# Designing a minibinder for a dinitrogenase iron-molybdenum cofactor biosynthesis domain

The target is a bacterial dinitrogenase iron-molybdenum cofactor biosynthesis domain-containing protein.

Target sequence: MKIAVPVWEGKVSPVFDTATRLLVVQMEGRREKERFTTPLHEEEPSRRCLYLKNIGVDTLICGAISRPFFEMLSAFGMEVIAWITGPQEKVIDAWMNGCLLREEFLMPGCSHDSLYGEG

Starting binder: MDWEERLGEAKTMEEFFRIHREFMEEGDFESPEELLRILERGYRRFAERNPEEAEPYEEEYRRAFRRQ

Co-folded model of the target and the binder:
Amino acid sequence: MKIAVPVWEGKVSPVFDTATRLLVVQMEGRREKERFTTPLHEEEPSRRCLYLKNIGVDTLICGAISRPFFEMLSAFGMEVIAWITGPQEKVIDAWMNGCLLREEFLMPGCSHDSLYGEG
Amino acid sequence: MDWEERLGEAKTMEEFFRIHREFMEEGDFESPEELLRILERGYRRFAERNPEEAEPYEEEYRRAFRRQ
């Protein structure tokens, strides 16, 4: 499976809508198999989201994300774990260990419900 | 208009993040550049009025406003 994290200066990008670089990690079970980074040049919403789909991203781990992007990525069948902050490597490790939803990785005022985008 | 004012009027960082989340979910903006401009102006007003609340998060939000 592939997880993707918008990154900037070694940390999760604060806002997906304006992120310009995507770290993609190929997972095999609980273990990282390979990784690469790719530019995120598309600004038009459908093309930007299609780009992630065409890469084969299964799970996006990101910071803030606007509703149009969240809904479109979800419609492609992508899991979106939003409102995450922290160093990219700690976030990836936390996801692999099932600890991503700990308070230290959540933006203040977020809850499990908001991370799952209930609604 | 209203989002920048709401962000700037927050009294705690928790309130600011809640309004930020509402902005991303409900906001009407024409471009990523406009989104960042609104957020930056709202944050600057909030931080000026509530420096102790903003201090732990200042680095993170400064990163958010720089498009790279």
């Amino acid at each position: 499976m592939k997880i993707a994290v918008p990154v900037w200066e070694g940390k999760v990008s604060p806002v997906f809508d304006t992120a310009t670089r995507l770290l993609v990690v190929q997972m095999e079970g609980r273990r990282e198999k390979e990784r690469f980074t790719t530019p995120l040049h598309e600004e038009e919403p459908s093309r930007r989201c299609l780009y992630l789909k065409n890469i084969g991203v299964d799970t996006l781990i990101c910071g803030a994300i606007s509703r149009p992007f969240f809904e479109m990525l979800s419609a492609f069948g992508m899991e979106v774990i939003a409102w995450i902050t922290g160093p990219q490597e700690k976030v990836i490790d936390a996801w692999m260990n099932g600890c991503l939803l700990r308070e230290e990785f959540l933006m203040p005022g977020c809850s499990h419900d908001s991370l799952y985008g209930e609604g | 208009m209203d989002w920048e004012e709401r962000l700037g009027e927050a009294k705690t960082m928790e309130e600011f993040f809640r309004i930020h989340r509402e902005f991303m979910e409900e906001g009407d903006f024409e471009s990523p550049e406009e989104l960042l401009r609104i957020l930056e102006r709202g944050y600057r007003r909030f931080a000026e009025r509530n420096p102790e609340e903003a201090e732990p998060y200042e680095e993170e939000y400064r990163r958010a406003f720089r498009r790279q």

Every structure and binding outcome here comes from computer models of the complex, with nothing measured in the lab.

## 1. Y57V + Q68W

Bottom line on Y57V + Q68W: poorer predicted binding. This variant trims a tyrosine in the binder's helix 4 to valine and puts a bulky tryptophan at the end of the chain. Neither it nor the starting design can be placed reliably on the target, so contacts cannot explain the difference. The starting design remains the incumbent, the design to beat.

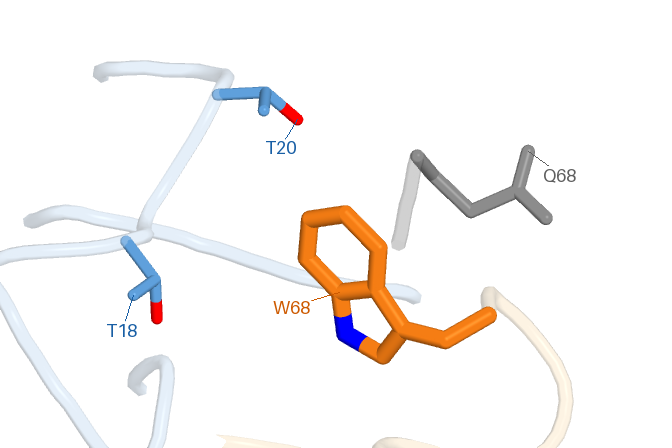
Q68W near target T18 and T20, with the old binder overlaid on the new pose, the old side chain gray, the new one orange and target residues blue. The close-ups each come from a single predicted structure, whose polar contacts are dashed; only those that persist from model to model count as bonds in the text.

## 2. E25M

The short version for E25M: likely better binding. The binder now has a credible position on the target, with the new methionine in helix 2 resting against target R67. Arginine has a hydrocarbon stem beneath its charged tip, and a flexible nonpolar side chain may suit that surface better than glutamate does. E25M is carried forward.

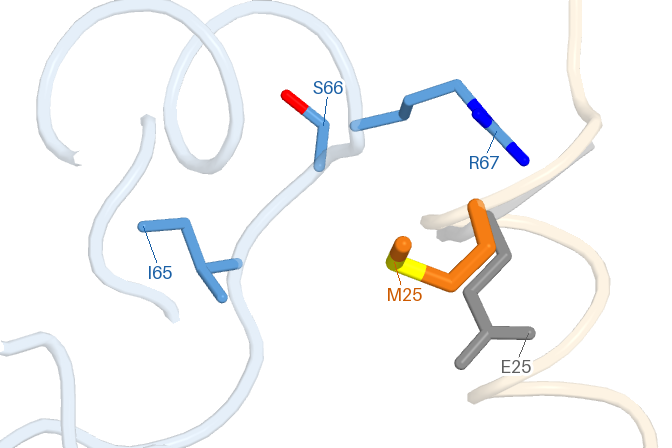
E25M with target I65, S66 and R67.

## 3. H20M + E58A

If H20M + E58A is made, the binder is predicted to bind far better. In helix 2, H20 leans on target W83, whereas M20 only grazes target A64, W83 and M107. Position 58, in helix 4, has no lasting contact before or after.

Elsewhere, binder M25 gains target W83, binder F29 gains target P68, and binder Y61 gains target P14. Hydrogen bonds from binder E60 to target T85 and binder R63 to the target W8 backbone disappear, as does binder Q68's contact with W8. The interface seems to resettle around nonpolar contacts, though neither substitution can be credited alone. Both join the incumbent.

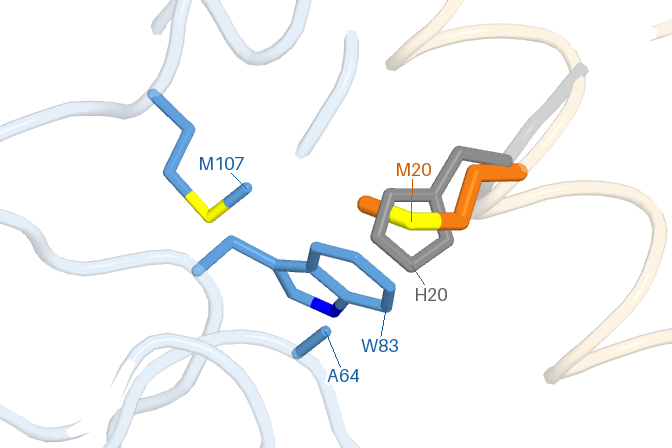
H20M with target A64, W83 and M107.

## 4. M24F

Introducing M24F is expected to lower binding. M24, in helix 2, nestles among target A64, I65, S66 and W83 and shares a main-chain hydrogen bond with target R67. Phenylalanine keeps all of these and adds target V15, while elsewhere binder R67 gains a salt bridge to target E43 and binder A64 loses target P14. The rigid ring may fit less comfortably than a pliable methionine. M24 stays.

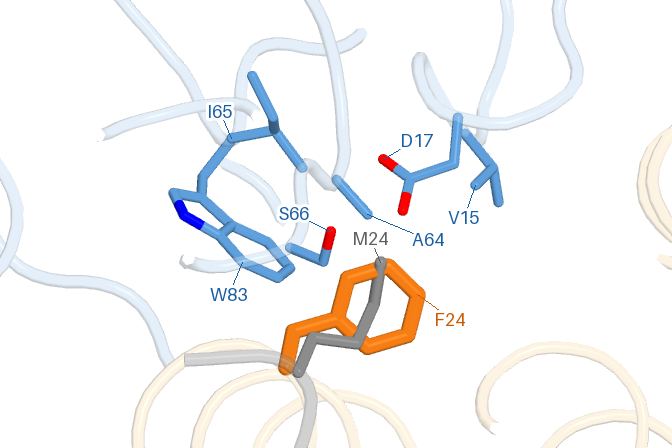
M24F among target V15, D17, A64, I65, S66 and W83.

## 5. E59M + R63W

With E59M + R63W, the modelled complex stays about as strong as before. Both positions lie in helix 4. Residue 59 only brushes target W8 with either side chain, while R63 has a contact with W8 that tryptophan fails to keep. Offering nonpolar groups near an aromatic residue does not ensure that they engage it. The incumbent is unchanged.

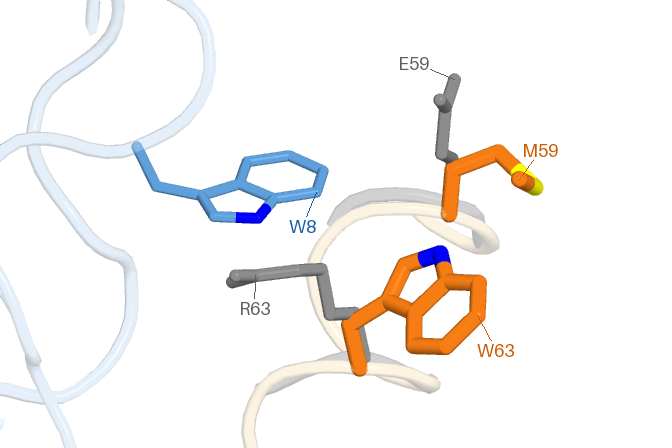
R63W and E59M with target W8.

## 6. P32L

In the P32L variant, predicted recognition of the target is far better. The proline in helix 3 has no consistent contact, but leucine reaches target P45 and F69, nonpolar rings well suited to its branched hydrocarbon. Binder R67 also settles against target E43 and forms a salt bridge. Covering an extra hydrophobic patch plausibly drives the gain, and removing proline may also steady the helix. This variant becomes the incumbent.

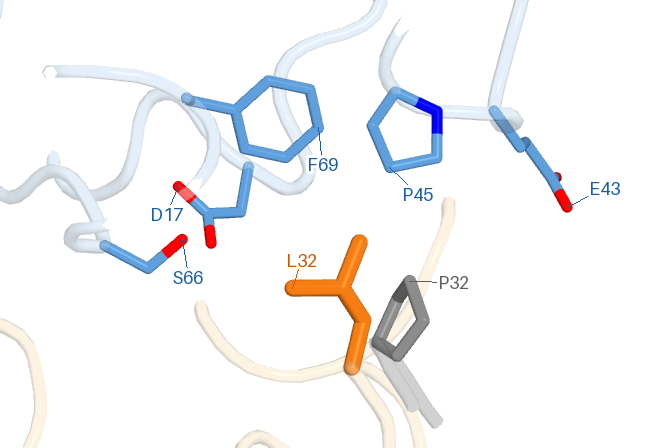
P32L with target D17, E43, P45, S66 and F69.

## 7. E14Y + Y61F

Bottom line on E14Y + Y61F: much poorer predicted binding. Position 14 in helix 2 still lies against target P108 and G109, and position 61 in helix 4 still meets target P14. Elsewhere, binder M25 loses target W83, binder R67 no longer rests against target E43, and binder A64 trades target P14 for V15. The disturbance appears to spread, and either substitution could be responsible. Neither is kept.

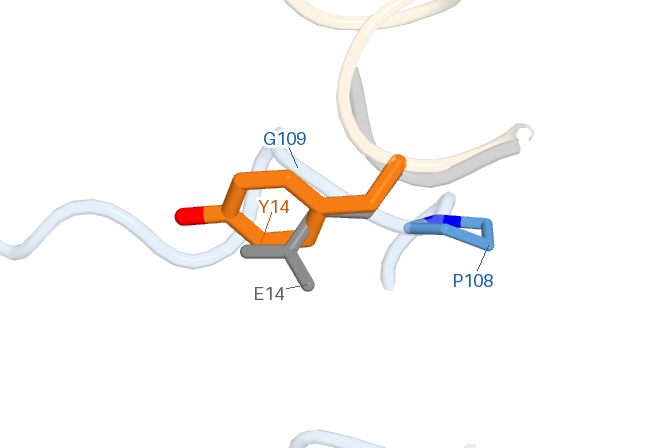
E14Y beside target P108 and G109.

## 8. F29I

The short version for F29I: likely much worse binding. From the loop after helix 2, F29 sits against target P68. Isoleucine loses that contact, and a new one between binder Y61 and target M107 does not compensate. Aromatic faces pair well with proline rings, and the shorter, branched side chain probably lacks the reach and shape to stand in. The incumbent keeps F29.

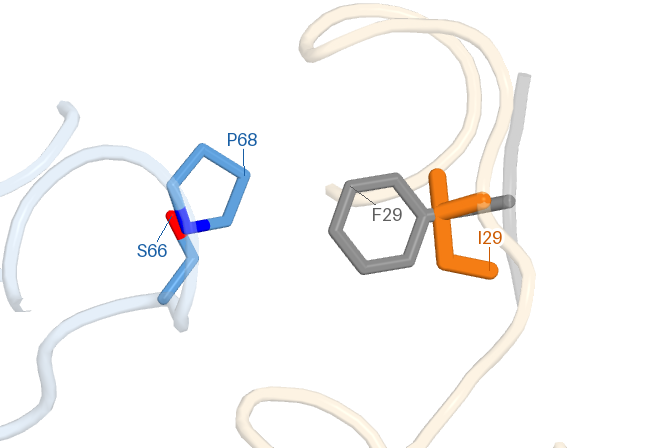
F29I with target S66 and P68.

## 9. M25E

If M25E is made, restoring the original glutamate, the binder is predicted to bind far worse. By now M25 touches target I65, R67, F70 and W83, with a backbone hydrogen bond to that arginine. Glutamate manages only a hydrogen bond to W83. New contacts from binder M20, Y61 and A64 do not rescue it. As variant 2 also suggests, this largely hydrophobic site seems a poor home for a carboxylate. M25 stays.

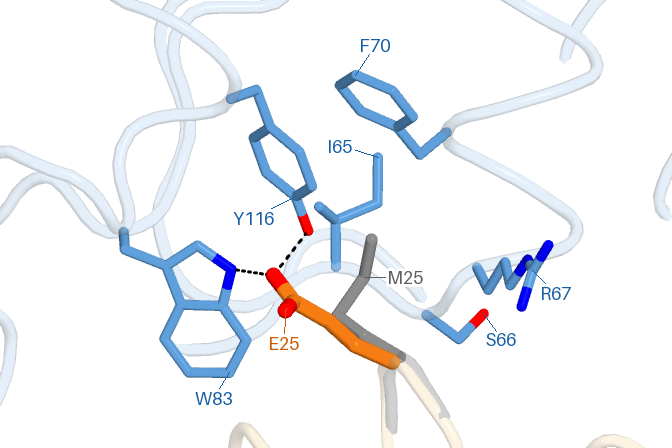
M25E among target I65, S66, R67, F70, W83 and Y116.

## 10. E14N + G27H

Introducing E14N + G27H is expected to lower binding sharply. Asparagine keeps the contacts with target P108 and G109, and loop position 27 only skims target R67 either way. Binder D28 even gains a salt bridge to that arginine, and binder Y57 reaches target P108, so the contacts do not explain the drop. Variant 7 also replaces E14, hinting that the glutamate matters, but neither variant isolates it. The incumbent stands.

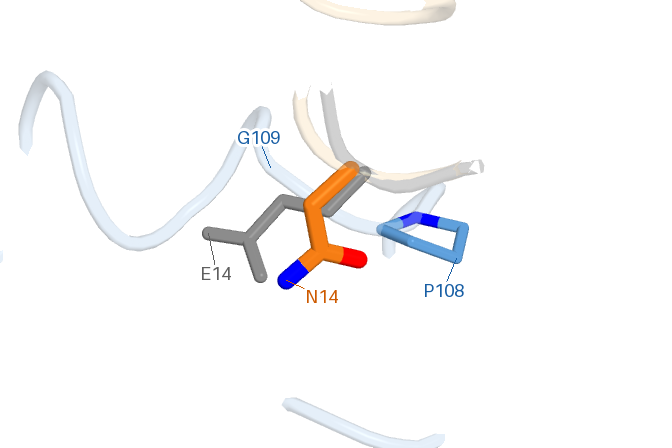
E14N beside target P108 and G109.

## 11. L36P

Owing to L36P, the modelled complex weakens greatly. Both side chains touch target T18 from helix 3, but proline lacks the backbone amide hydrogen that a helix relies on. A distorted helix could explain the changes farther away: binder M25 loses target F70 and binder E60 loses target K11, while binder L32 picks up target P68. L36 is retained.

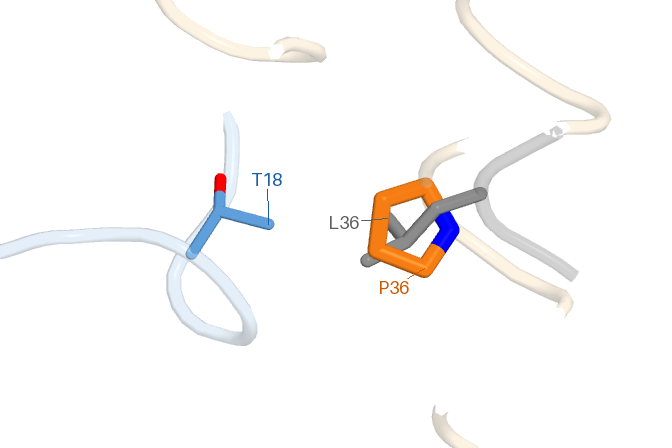
L36P next to target T18.

## 12. R67N

In the R67N variant, predicted recognition of the target is poorer. The binder's own R67, in its C-terminal tail, lies along target E43 and forms a salt bridge with it. Asparagine instead contacts target T18 and hydrogen-bonds to its backbone, while binder A64 gains target V15. These replacements appear to be worth less than the charge pair, and the incumbent keeps its arginine.

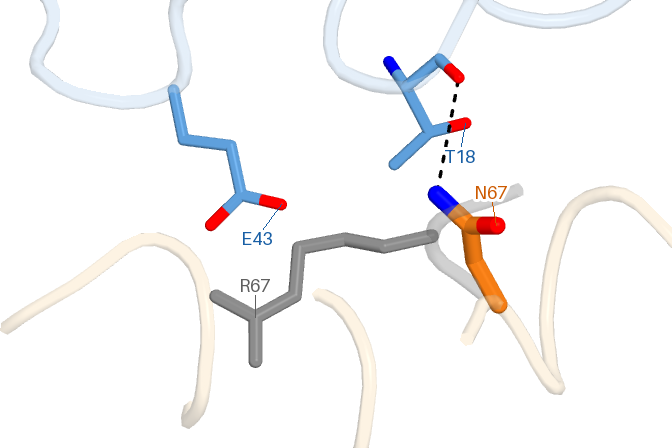
Binder R67N with target T18 and E43.

## 13. M24T

Bottom line on M24T: far poorer predicted binding. Threonine preserves the main-chain hydrogen bond with target R67 and the contact with target S66, but loses target A64, I65 and W83. It is probably too short to fill the site. Taken with M24F, this suggests that position 24 needs both reach and flexibility. Methionine stays.

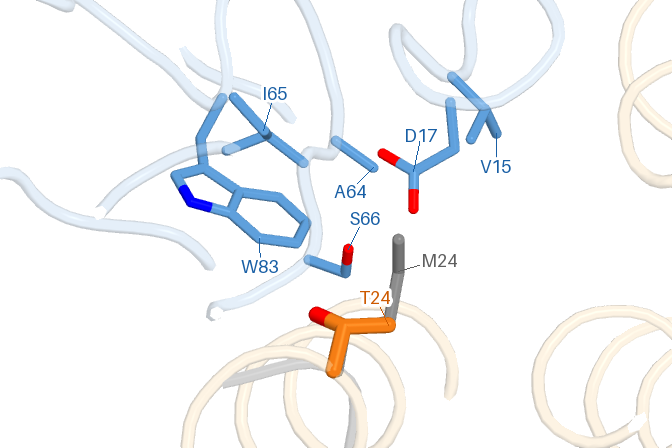
M24T among target V15, D17, A64, I65, S66 and W83.

## 14. F65L

The short version for F65L: likely worse binding. F65, just past helix 4, presses against target V15, which leucine scarcely reaches. Binder A64 picks up V15, while binder E60 loses target K11. Since leucine is also hydrophobic, the ring's size or shape seems to be what counts. The substitution is dropped.

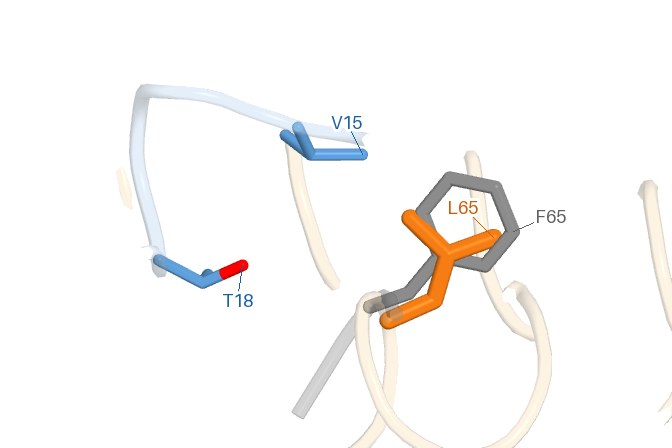
F65L with target V15 and T18.

## 15. R6L

If R6L is made, the binder is predicted to bind about equally well. Position 6 is in helix 1, and neither side chain holds a contact with the target. Binder E60 again loses target K11, here with little consequence, which suggests that contact is dispensable. The incumbent remains as it is.

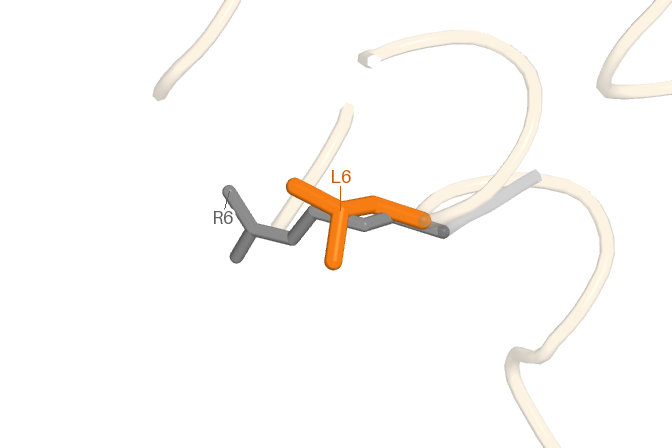
R6L, with no target residue near enough to draw.

## 16. E26L

Introducing E26L is expected to leave binding essentially intact. In helix 2, E26 makes only glancing contact with target R67. With leucine there, a backbone hydrogen bond forms to that arginine, and binder D28 gains a salt bridge to it. Such polar links may add little if water competes for the same groups. E26L is not adopted.

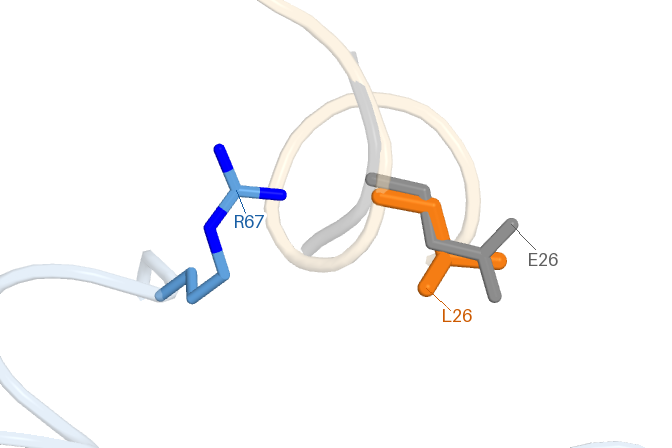
E26L beside target R67.

## 17. Q68D

With Q68D, the modelled complex holds about as well as before. The binder's last residue goes from brushing target T18 and T20 to brushing target T20 and E43. A loosely engaged chain end can probably accommodate the added negative charge. The incumbent keeps Q68.

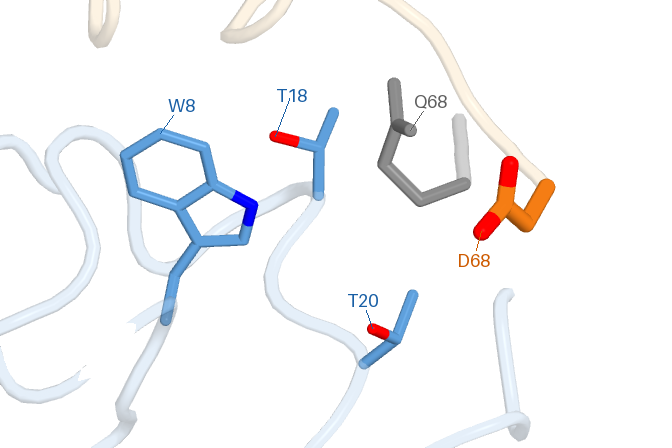
Q68D with target W8, T18 and T20.

## 18. R67H

In the R67H variant, predicted recognition of the target is poorer. Histidine in the binder's tail gives up the salt bridge to target E43 and finds no stable partner, although binder A64 gains target V15. Like asparagine, histidine is shorter than arginine and largely uncharged at neutral pH, so both results point to the value of a long, positive side chain. Binder R67 stays.

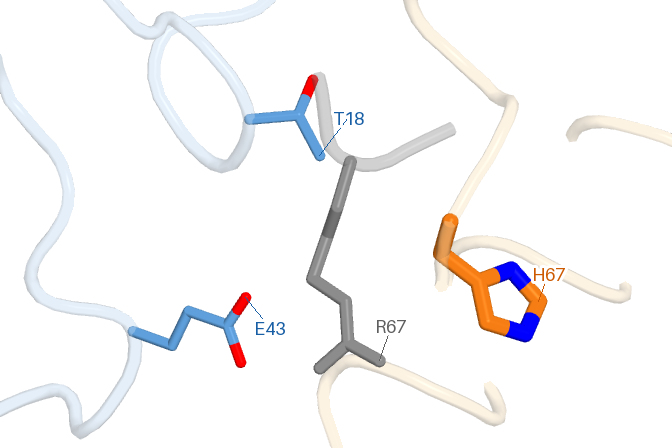
Binder R67H with target T18 and E43.

## The final design

The best design overall is variant 6, carrying H20M + E25M + P32L + E58A. It has a confidently modelled interface and is predicted to bind far better than the starting design.

Final binder: MDWEERLGEAKTMEEFFRIMREFMMEGDFESLEELLRILERGYRRFAERNPEEAEPYAEEYRRAFRRQ

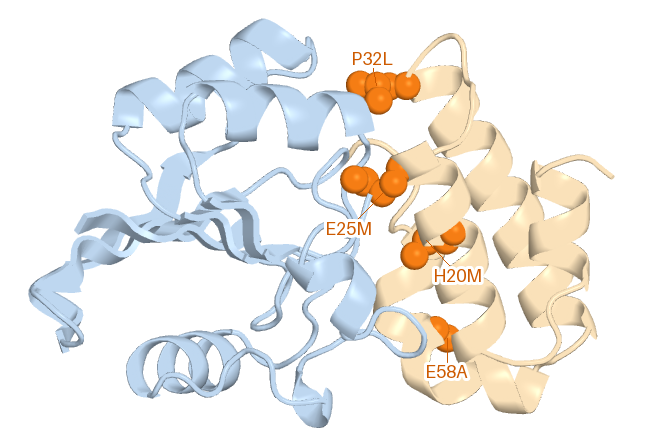
The whole final complex, with the target pale blue, the binder pale orange and side chains that differ from the start as orange spheres.

## What this target wants from a binder

The predictions favor a hydrophobic center built on two long, flexible side chains: binder M24 against target A64, I65, S66 and W83, and binder M25 against target I65, R67, F70 and W83. Around it, they favor aromatic rings at binder positions 29 and 65, facing target P68 and V15 respectively, and leucine at 32 to cover target P45 and F69. In the tail, arginine at binder position 67 is the preferred partner for target E43.

Binder E14, F17 and R21 meet the target's loop from M107 to C110, and binder Y61 meets target P14. None is tested alone, so their individual needs remain open. Likewise, binder M20 and A58 are supported only as a pair.

The models disfavor glutamate at binder position 25, a short side chain or rigid ring at 24, smaller aliphatic replacements at 29 and 65, shorter neutral residues at 67, and proline in place of the helical L36. Substitutions at the fringe or away from the target, at 6, 26, 68 and the pair 59 and 63, make little predicted difference. Added hydrophobicity appears to pay where the side chain matches the shape of a nonpolar patch on the target.